Biochemist: The target is a BrnT family toxin from Alphaproteobacteria, and the binder is an antibody Fv.

Target: MDFEWDETKRLKNIKKHALDFIDAVVLFSNPHLTGLAKTIDAEERQLATGMIEDVCVNAVFTMRGSTIRIISMRRARDAEKQRYQKIFSS

Starting design: VH: QVQLVQSGAEVKKPGSSVKVSCKASGYNIKFSLINWVRQAPGQGLEWMGRIFLYLGVTDYNGKFKGRVTITADKSTSTAYMELSSLRSEDTAVYYCARSRSLLSGLEYWGQGTLVTVSS VL: DIVMTQTPLSLPVTPGEPASISCRSSKSLVNSDGYTLLYWYLQKPGQSPQLLIYQVSNRFSGVPDRFSGSGSGTDFTLKISRVEAEDVGVYYCAQIDDVELTFGGGTKVEIK

A model of the two together, with the target as the first chain:
Amino acid sequence: MDFEWDETKRLKNIKKHALDFIDAVVLFSNPHLTGLAKTIDAEERQLATGMIEDVCVNAVFTMRGSTIRIISMRRARDAEKQRYQKIFSS
Amino acid sequence: QVQLVQSGAEVKKPGSSVKVSCKASGYNIKFSLINWVRQAPGQGLEWMGRIFLYLGVTDYNGKFKGRVTITADKSTSTAYMELSSLRSEDTAVYYCARSRSLLSGLEYWGQGTLVTVSS
Amino acid sequence: DIVMTQTPLSLPVTPGEPASISCRSSKSLVNSDGYTLLYWYLQKPGQSPQLLIYQVSNRFSGVPDRFSGSGSGTDFTLKISRVEAEDVGVYYCAQIDDVELTFGGGTKVEIK
Repeated sequence: MDFEWDETKRLKNIKKHALDFIDAVVLFSNPHLTGLAKTIDAEERQLATGMIEDVCVNAVFTMRGSTIRIISMRRARDAEKQRYQKIFSS
Repeated sequence: QVQLVQSGAEVKKPGSSVKVSCKASGYNIKFSLINWVRQAPGQGLEWMGRIFLYLGVTDYNGKFKGRVTITADKSTSTAYMELSSLRSEDTAVYYCARSRSLLSGLEYWGQGTLVTVSS
Repeated sequence: DIVMTQTPLSLPVTPGEPASISCRSSKSLVNSDGYTLLYWYLQKPGQSPQLLIYQVSNRFSGVPDRFSGSGSGTDFTLKISRVEAEDVGVYYCAQIDDVELTFGGGTKVEIK
């Protein structure tokens, strides 16, 4: 699994959300949901909801071939977290 | 369960370089961030940088920019820290420490490697 | 850029009594989401450091519940409700505001 991102956006995301794009590897390597996305200039954006440690995280990404390009990461909102817990809380 | 084993003590002359290894083992070890932290005799802890083993992405303490190089060998789960242009004030114990993510903190630590810089 | 200041520098304690260590940052560690990457470590004599507390107040696995962390903004505290002989050593706070990790100067806890 390969990942990429804009380094300037990575640093801004740490500053704003205390979440690092490199940790998306953890999110995608654990149980996660993917959802509807917006298409911008023929690039479909997707949403992933998963766990980094004990924190439920929402990531916006796009696929560039087999490479996952991370666009943003934030803590999941209550509805997103509840949806995740309902599916994976066995 | 997670274990970090470092290379042995070294004695170096000023102006030379040192390369310390850190072999990681344990569950999910390929997704580890390996941090390097040093401690001069009688002093506190100083973070030098880290590498994400899976992707090879590095971040450095700007204080060491240009003198420290952190690398990894994914096939052996081993990180390396090379410090160049050594000075006497670089005499310290060098630790590697593992974190699972930016959030987890430095969960597991190696035994430390004493590097002595003297003429 | 961020300076982490610990007080006291030395803290002699009697076993069974509480202890409290302060860590102050030169700027607020709260991001826009209200999250704070503040950690506590203990280095026992002759040993490598070990993680005690992550993200202000969460105890790492195996850390006794006599250890607790609290605080926000610029002011953080580690408390030991009842000090035991095995708790001696140097305590360090640490923070991440961007990619760089910064340690405080340390607080030496010793039995008097």

How does it sit?

Structural biologist: Every structure and outcome here is computed, with no experimental check. Numbering runs sequentially along each chain; residues labelled heavy or light are the antibody's, and the rest are the target's. Heavy CDR-H1 and CDR-H2 cover Trp5, Ile22 and Val25, while CDR-H3 reaches Asp23 and Glu53. The light chain lies along the helical stretch around Lys15 to His17.

Biochemist: The first candidate combines heavy Asp59His, light Asp33Glu and light Tyr54His. Heavy Asp59 pairs with Arg10, light Asp33 hydrogen-bonds to His17, and light Tyr54, in the framework, grazes Asp54. Does predicted binding go down?

Structural biologist: Yes, sharply, so the start remains the working design. No reliable pose emerges. Giving up the Arg10 salt bridge may matter, but the three edits can't be separated.

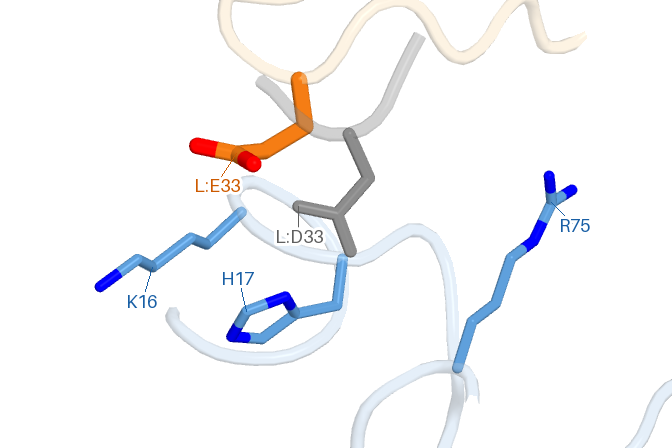
Light Asp33Glu near Lys16, His17 and Arg75, with the old side chain gray, the new one orange and target residues blue. These views use one predicted model apiece and draw its polar contacts as dashes; the text counts only contacts that most of the models share.

Biochemist: Light Asp98, in CDR-L3, only brushes Ile14. Does light Asp98Val weaken the interaction?

Structural biologist: No, the modelled interaction tightens, and this becomes the working design. Valine packs against Leu11, Ile14 and Lys15, and light Tyr35 gains a hydrogen bond to Arg75, though some Lys16 contacts go. That largely greasy helix face probably suits valine better than a carboxylate.

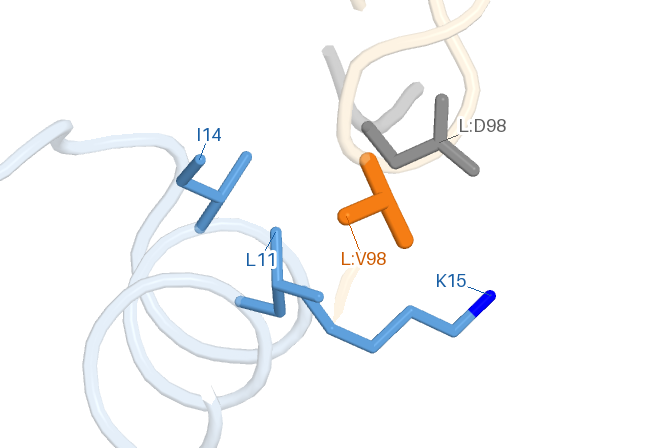
Light Asp98Val beside Leu11, Ile14 and Lys15.

Biochemist: With light Val98Leu replacing that valine on Leu11, Ile14 and Lys15, is binding more or less avid?

Structural biologist: Less avid, the prediction says, so valine stays. Leucine keeps Leu11 and Lys15 but loses Ile14. Although Lys16 contacts return, the longer side chain seems to fit less well.

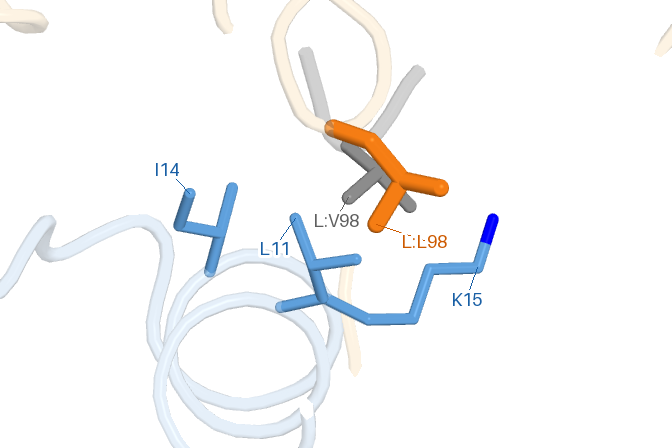
Light Val98Leu with Leu11, Ile14 and Lys15.

Biochemist: Heavy Val57 rests on Trp5 and Ile22, and light Asn31 skims Lys15 through Ala18. Say whether heavy Val57Ile with light Asn31Leu raises binding.

Structural biologist: It doesn't; it lowers predicted binding, and the pair is dropped. The isoleucine keeps the same partners and the leucine settles on Ala18, while heavy Leu55 leaves Trp5. Neither edit can be blamed individually.

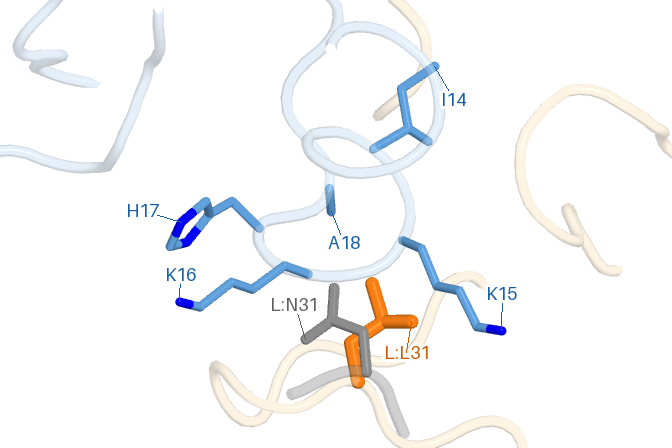
Light Asn31Leu along Ile14 through Ala18.

Biochemist: Next come heavy Tyr54Phe, heavy Leu55Ile and light Asp33Lys. Both heavy residues touch Val25, the leucine also Trp5, and the aspartate hydrogen-bonds to His17 and, backbone to backbone, Lys16. Should I expect a boost?

Structural biologist: No, expect a steep decline; none is kept. The phenylalanine holds Val25, but the isoleucine loses it. The lysine lies against Lys16 and His17 without either hydrogen bond, and its positive charge may be unwelcome there.

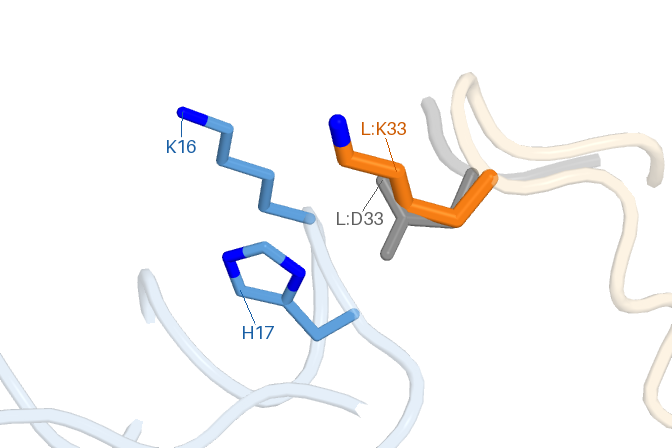
Light Asp33Lys next to Lys16 and His17.

Biochemist: Now heavy Leu102Phe, light Asp33Ile and light Val98Asp. Heavy Leu102 touches Ile14, light Asp33 bonds to Lys16 and His17, and light Val98 covers Leu11, Ile14 and Lys15. Is this a worse binder than the working design?

Structural biologist: Yes, far worse by prediction, so it is set aside. The phenylalanine moves to Asp20 and Asp23, the isoleucine trades the old hydrogen bonds for a backbone bond to Arg75, and the aspartate hardly reaches the helix. Heavy Tyr54 and Leu55 also leave Val25. Lost hydrophobic packing plausibly contributes.

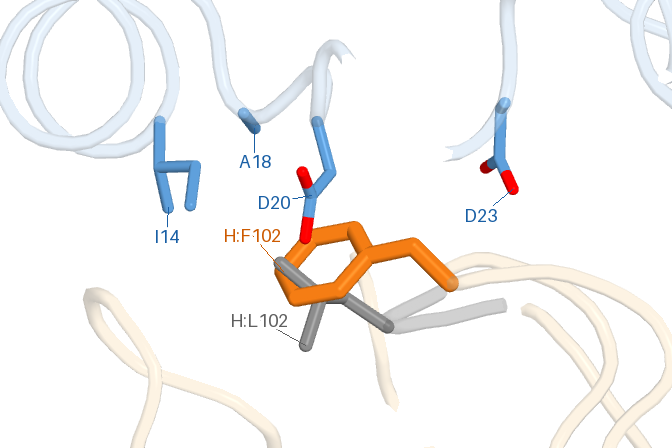
Heavy Leu102Phe among Ile14, Ala18, Asp20 and Asp23.

Biochemist: Heavy Leu55 sits on Trp5 and Val25. After heavy Leu55Tyr alone, does binding fall?

Structural biologist: Yes, computed binding falls a long way, and leucine stays. Tyrosine merely grazes Val25 and the target's first three residues. Heavy Tyr54 loses Val25, heavy Leu102 loses Ile14, and the Arg75 hydrogen bond goes. The ring is probably too bulky to seat here.

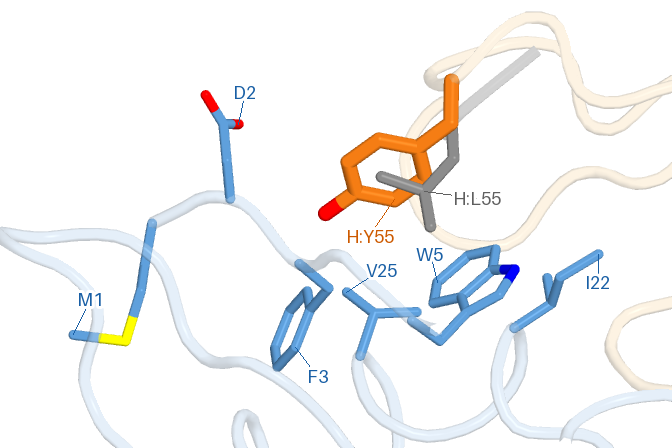
Heavy Leu55Tyr near Phe3, Trp5, Ile22 and Val25.

Biochemist: Does heavy Val57Trp, replacing the valine on Trp5 and Ile22, loosen the interaction?

Structural biologist: Yes, it is predicted to weaken it, so valine is retained. Tryptophan keeps both partners and adds Glu7 and Arg10. The extra contact doesn't explain the decline, though the ring might crowd those charged side chains.

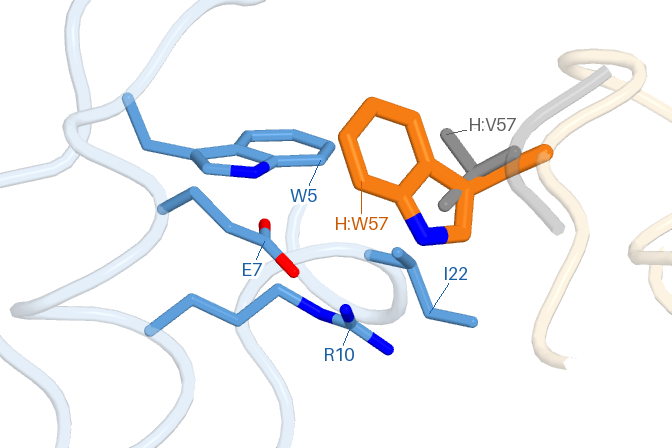
Heavy Val57Trp with Trp5, Glu7, Arg10 and Ile22.

Biochemist: Heavy Ser101 is just within reach of Asp23, and light Asn31 still skims Lys15 through Ala18. Is binding more or less avid with heavy Ser101Pro and light Asn31Leu?

Structural biologist: More avid in the model, and both enter the working design. Proline packs on Asp23 and Val26, and leucine on Ala18. Heavy Leu102 shifts from Ile14 to Ile52 and Glu53, and heavy Leu55 from Trp5 to Ile22. Proline may steady CDR-H3. Since light Asn31Leu also appeared in a losing pair, proline is a tempting explanation, but it is never tried alone.

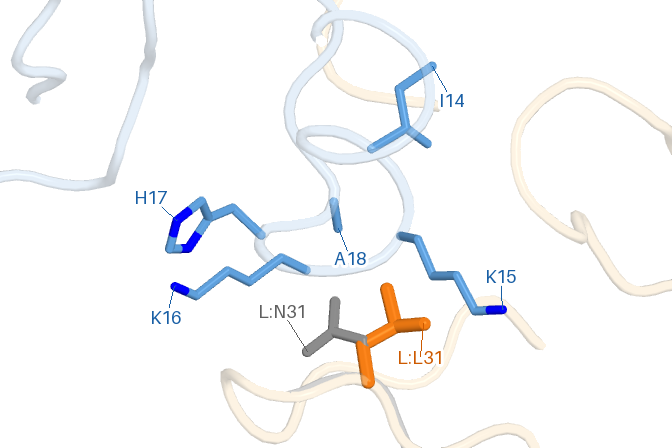
Light Asn31Leu beside Lys15, Lys16, His17 and Ala18.

Biochemist: Heavy Tyr54 touches Val25, heavy Leu55 touches Ile22 and Val25, and heavy Pro101 touches Asp23 and Val26. Tell me whether heavy Tyr54Arg, Leu55His and Pro101Leu together raise binding.

Structural biologist: They don't; predicted binding drops severely, and all are discarded. There is no trustworthy pose to inspect. Polar side chains over the hydrophobic patch could be responsible, as could losing the proline.

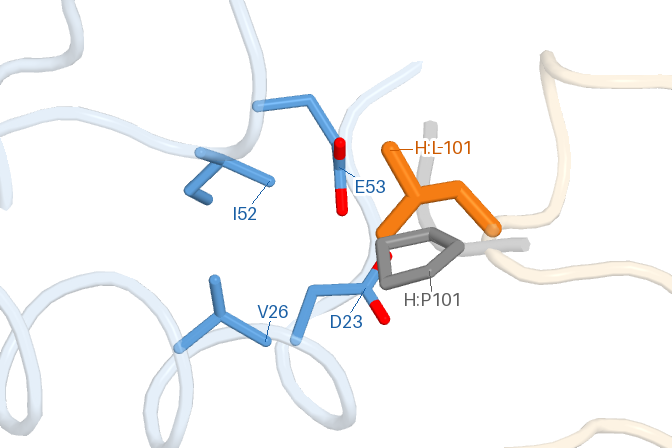
Heavy Pro101Leu near Asp23, Val26, Ile52 and Glu53.

Biochemist: Heavy Phe52 spans Ile22 and Val25, and heavy Val57 spans Trp5 and Ile22. Should I expect a gain from heavy Phe52Val with heavy Val57Ile?

Structural biologist: No, expect a decline, leaving the working design unchanged. The isoleucine keeps its partners, but the new valine reaches only Ile22, and light Leu37 loses Ala18. The ring's reach to Val25 is probably missed.

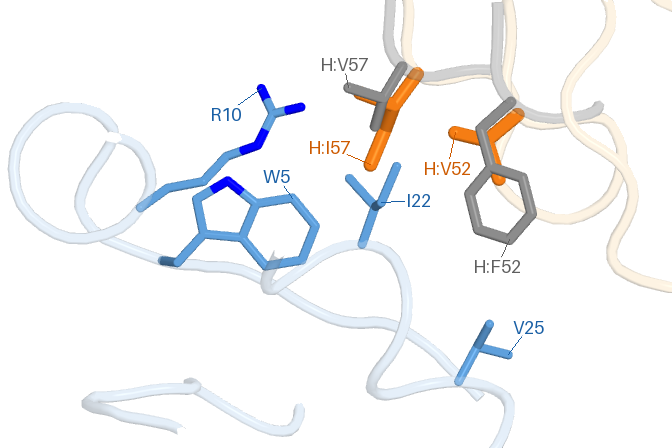
Heavy Val57Ile and Phe52Val with Trp5, Arg10, Ile22 and Val25.

Biochemist: Consider heavy Leu33Ile, heavy Leu103Pro and light Ser32Phe. The old residues respectively graze Ile22, pack on Ala18 and pack on Lys16. Does this candidate bind worse?

Structural biologist: Yes, it is predicted to, and it goes no further. The isoleucine and phenylalanine add no new partners, the proline scarcely meets Ala18, and light Leu37 loses Ala18 too. Uncovering that alanine may be the cost.

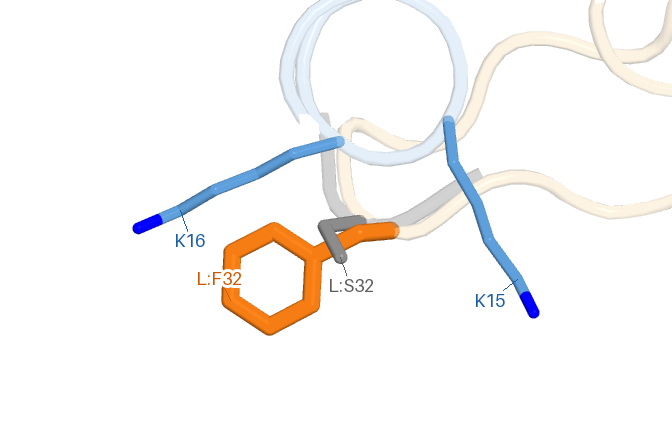
Light Ser32Phe beside Lys15 and Lys16.

Biochemist: What about heavy Leu33Phe, light Asp33Ser and light Val98Gly? The leucine grazes Ile22, the aspartate bonds to Lys16 and His17, and the valine covers Leu11, Ile14 and Lys15. Does binding go down?

Structural biologist: No, predicted binding goes up, and all three join the working design. Phenylalanine packs on Ile22. The new serine keeps the backbone bond and adds another to the Lys16 backbone, as does light Ser32. Glycine gives up most of the valine's contact, but light Val99 takes over Leu11. Better packing and hydrogen bonding may offset that loss, though no edit is isolated.

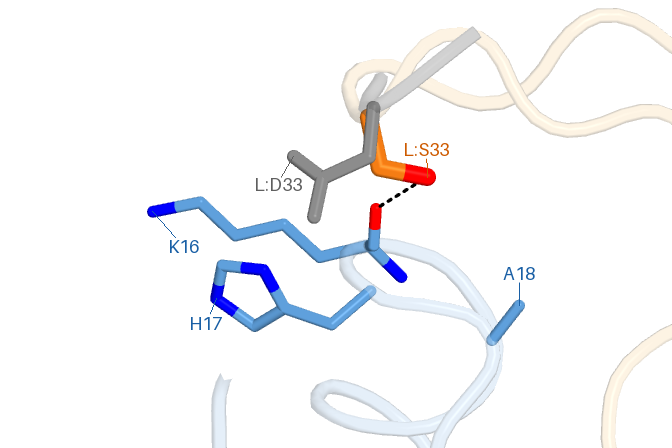
Light Asp33Ser with Lys16, His17 and Ala18.

Biochemist: Heavy Phe31 lies on Val25, Val26 and Ser29. Heavy Leu102 contacts Ile52, Glu53 and Val55, with a backbone bond to Asp23. Do heavy Phe31Arg and Leu102Phe weaken the interaction?

Structural biologist: Yes, the modelled interaction weakens, so neither is kept. Arginine forms a salt bridge with Glu53 but leaves Val25 and Ser29. Phenylalanine retains Asp23 and Val55 while swapping Ile52 and Glu53 for Leu19. The new charge pair apparently can't repay the altered packing.

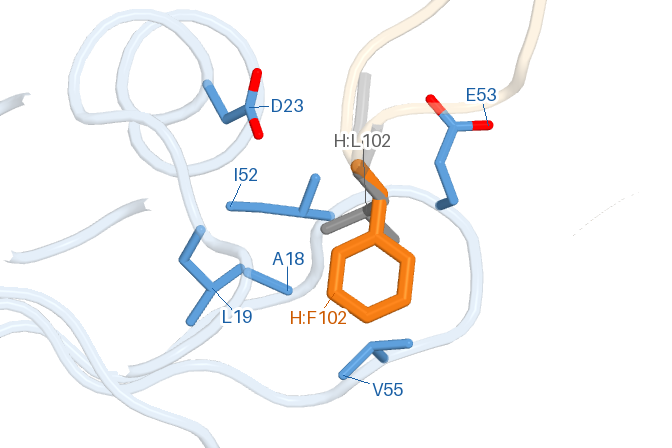
Heavy Leu102Phe among Leu19, Asp23, Ile52, Glu53 and Val55.

Biochemist: Heavy Val57 still touches Trp5 and Ile22, and light Tyr35 packs on Ala18 and Arg75, hydrogen-bonding to the latter. Is binding more or less avid after heavy Val57Ile and light Tyr35Ile?

Structural biologist: Apparently neither; predicted binding is about level, and the working design stands. Both isoleucines preserve the packing. The Arg75 hydrogen bond disappears, suggesting it is dispensable, unless the two edits offset each other.

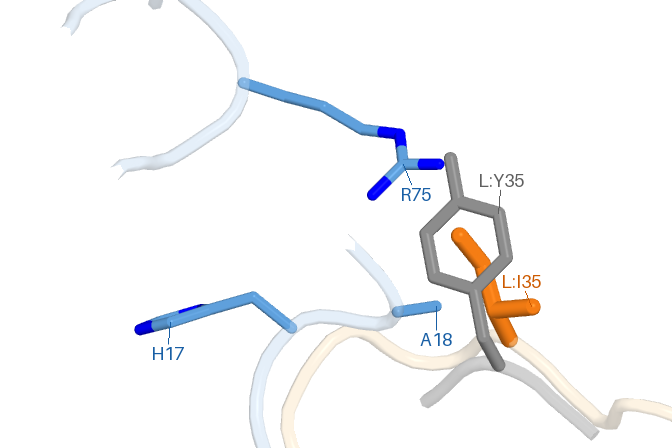
Light Tyr35Ile near His17, Ala18 and Arg75.

Biochemist: Which design comes out best overall?

Structural biologist: The one carrying heavy Leu33Phe and Ser101Pro with light Asn31Leu, Asp33Ser and Asp98Gly. It is predicted to bind far better than the start, with a confidently modelled interface.

Final design: VH: QVQLVQSGAEVKKPGSSVKVSCKASGYNIKFSFINWVRQAPGQGLEWMGRIFLYLGVTDYNGKFKGRVTITADKSTSTAYMELSSLRSEDTAVYYCARSRPLLSGLEYWGQGTLVTVSS VL: DIVMTQTPLSLPVTPGEPASISCRSSKSLVLSSGYTLLYWYLQKPGQSPQLLIYQVSNRFSGVPDRFSGSGSGTDFTLKISRVEAEDVGVYYCAQIDGVELTFGGGTKVEIK

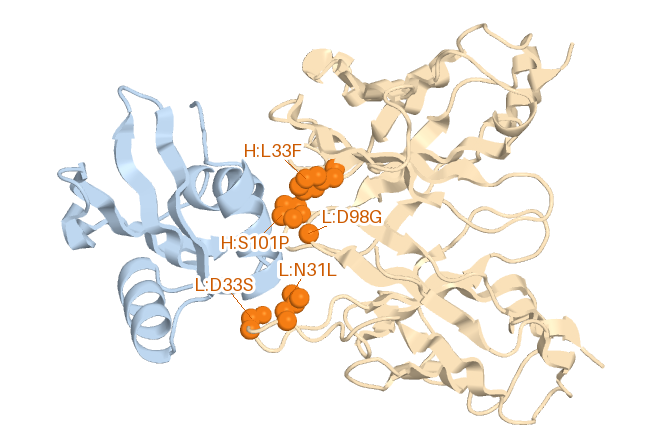
The whole final complex, with the target pale blue, the binder pale orange and side chains that differ from the start as orange spheres.

Biochemist: So what does this target want from a binder?

Structural biologist: The predictions favor well-fitted hydrophobic cover over Trp5, Ile22, Val25 and Val26: aromatics at heavy 31, 33, 52 and 54, leucine at heavy 55, and a compact aliphatic at heavy 57. In CDR-H3 they favor heavy Pro101 against Asp23 and Val26, then leucines reaching Ile52, Val55 and Ala18.

On the light chain, the favored design has serines at 32 and 33 bonding to the Lys16 backbone, nonpolar contact with Ala18 from 31, 35 and 37, and something small and uncharged at 98, with Leu11 covered from there or from light 99. Salt bridges join heavy Arg50 to Asp20, heavy Asp59 to Arg10, heavy Arg100 to Glu53 and light Asp97 to Lys15.

The clearest things to avoid, from single edits, are tyrosine at heavy 55, tryptophan at heavy 57, and leucine or aspartate at light 98. Polar replacements over Val25 and phenylalanine at heavy 102 also look unfavorable, but those predictions come only from combined edits.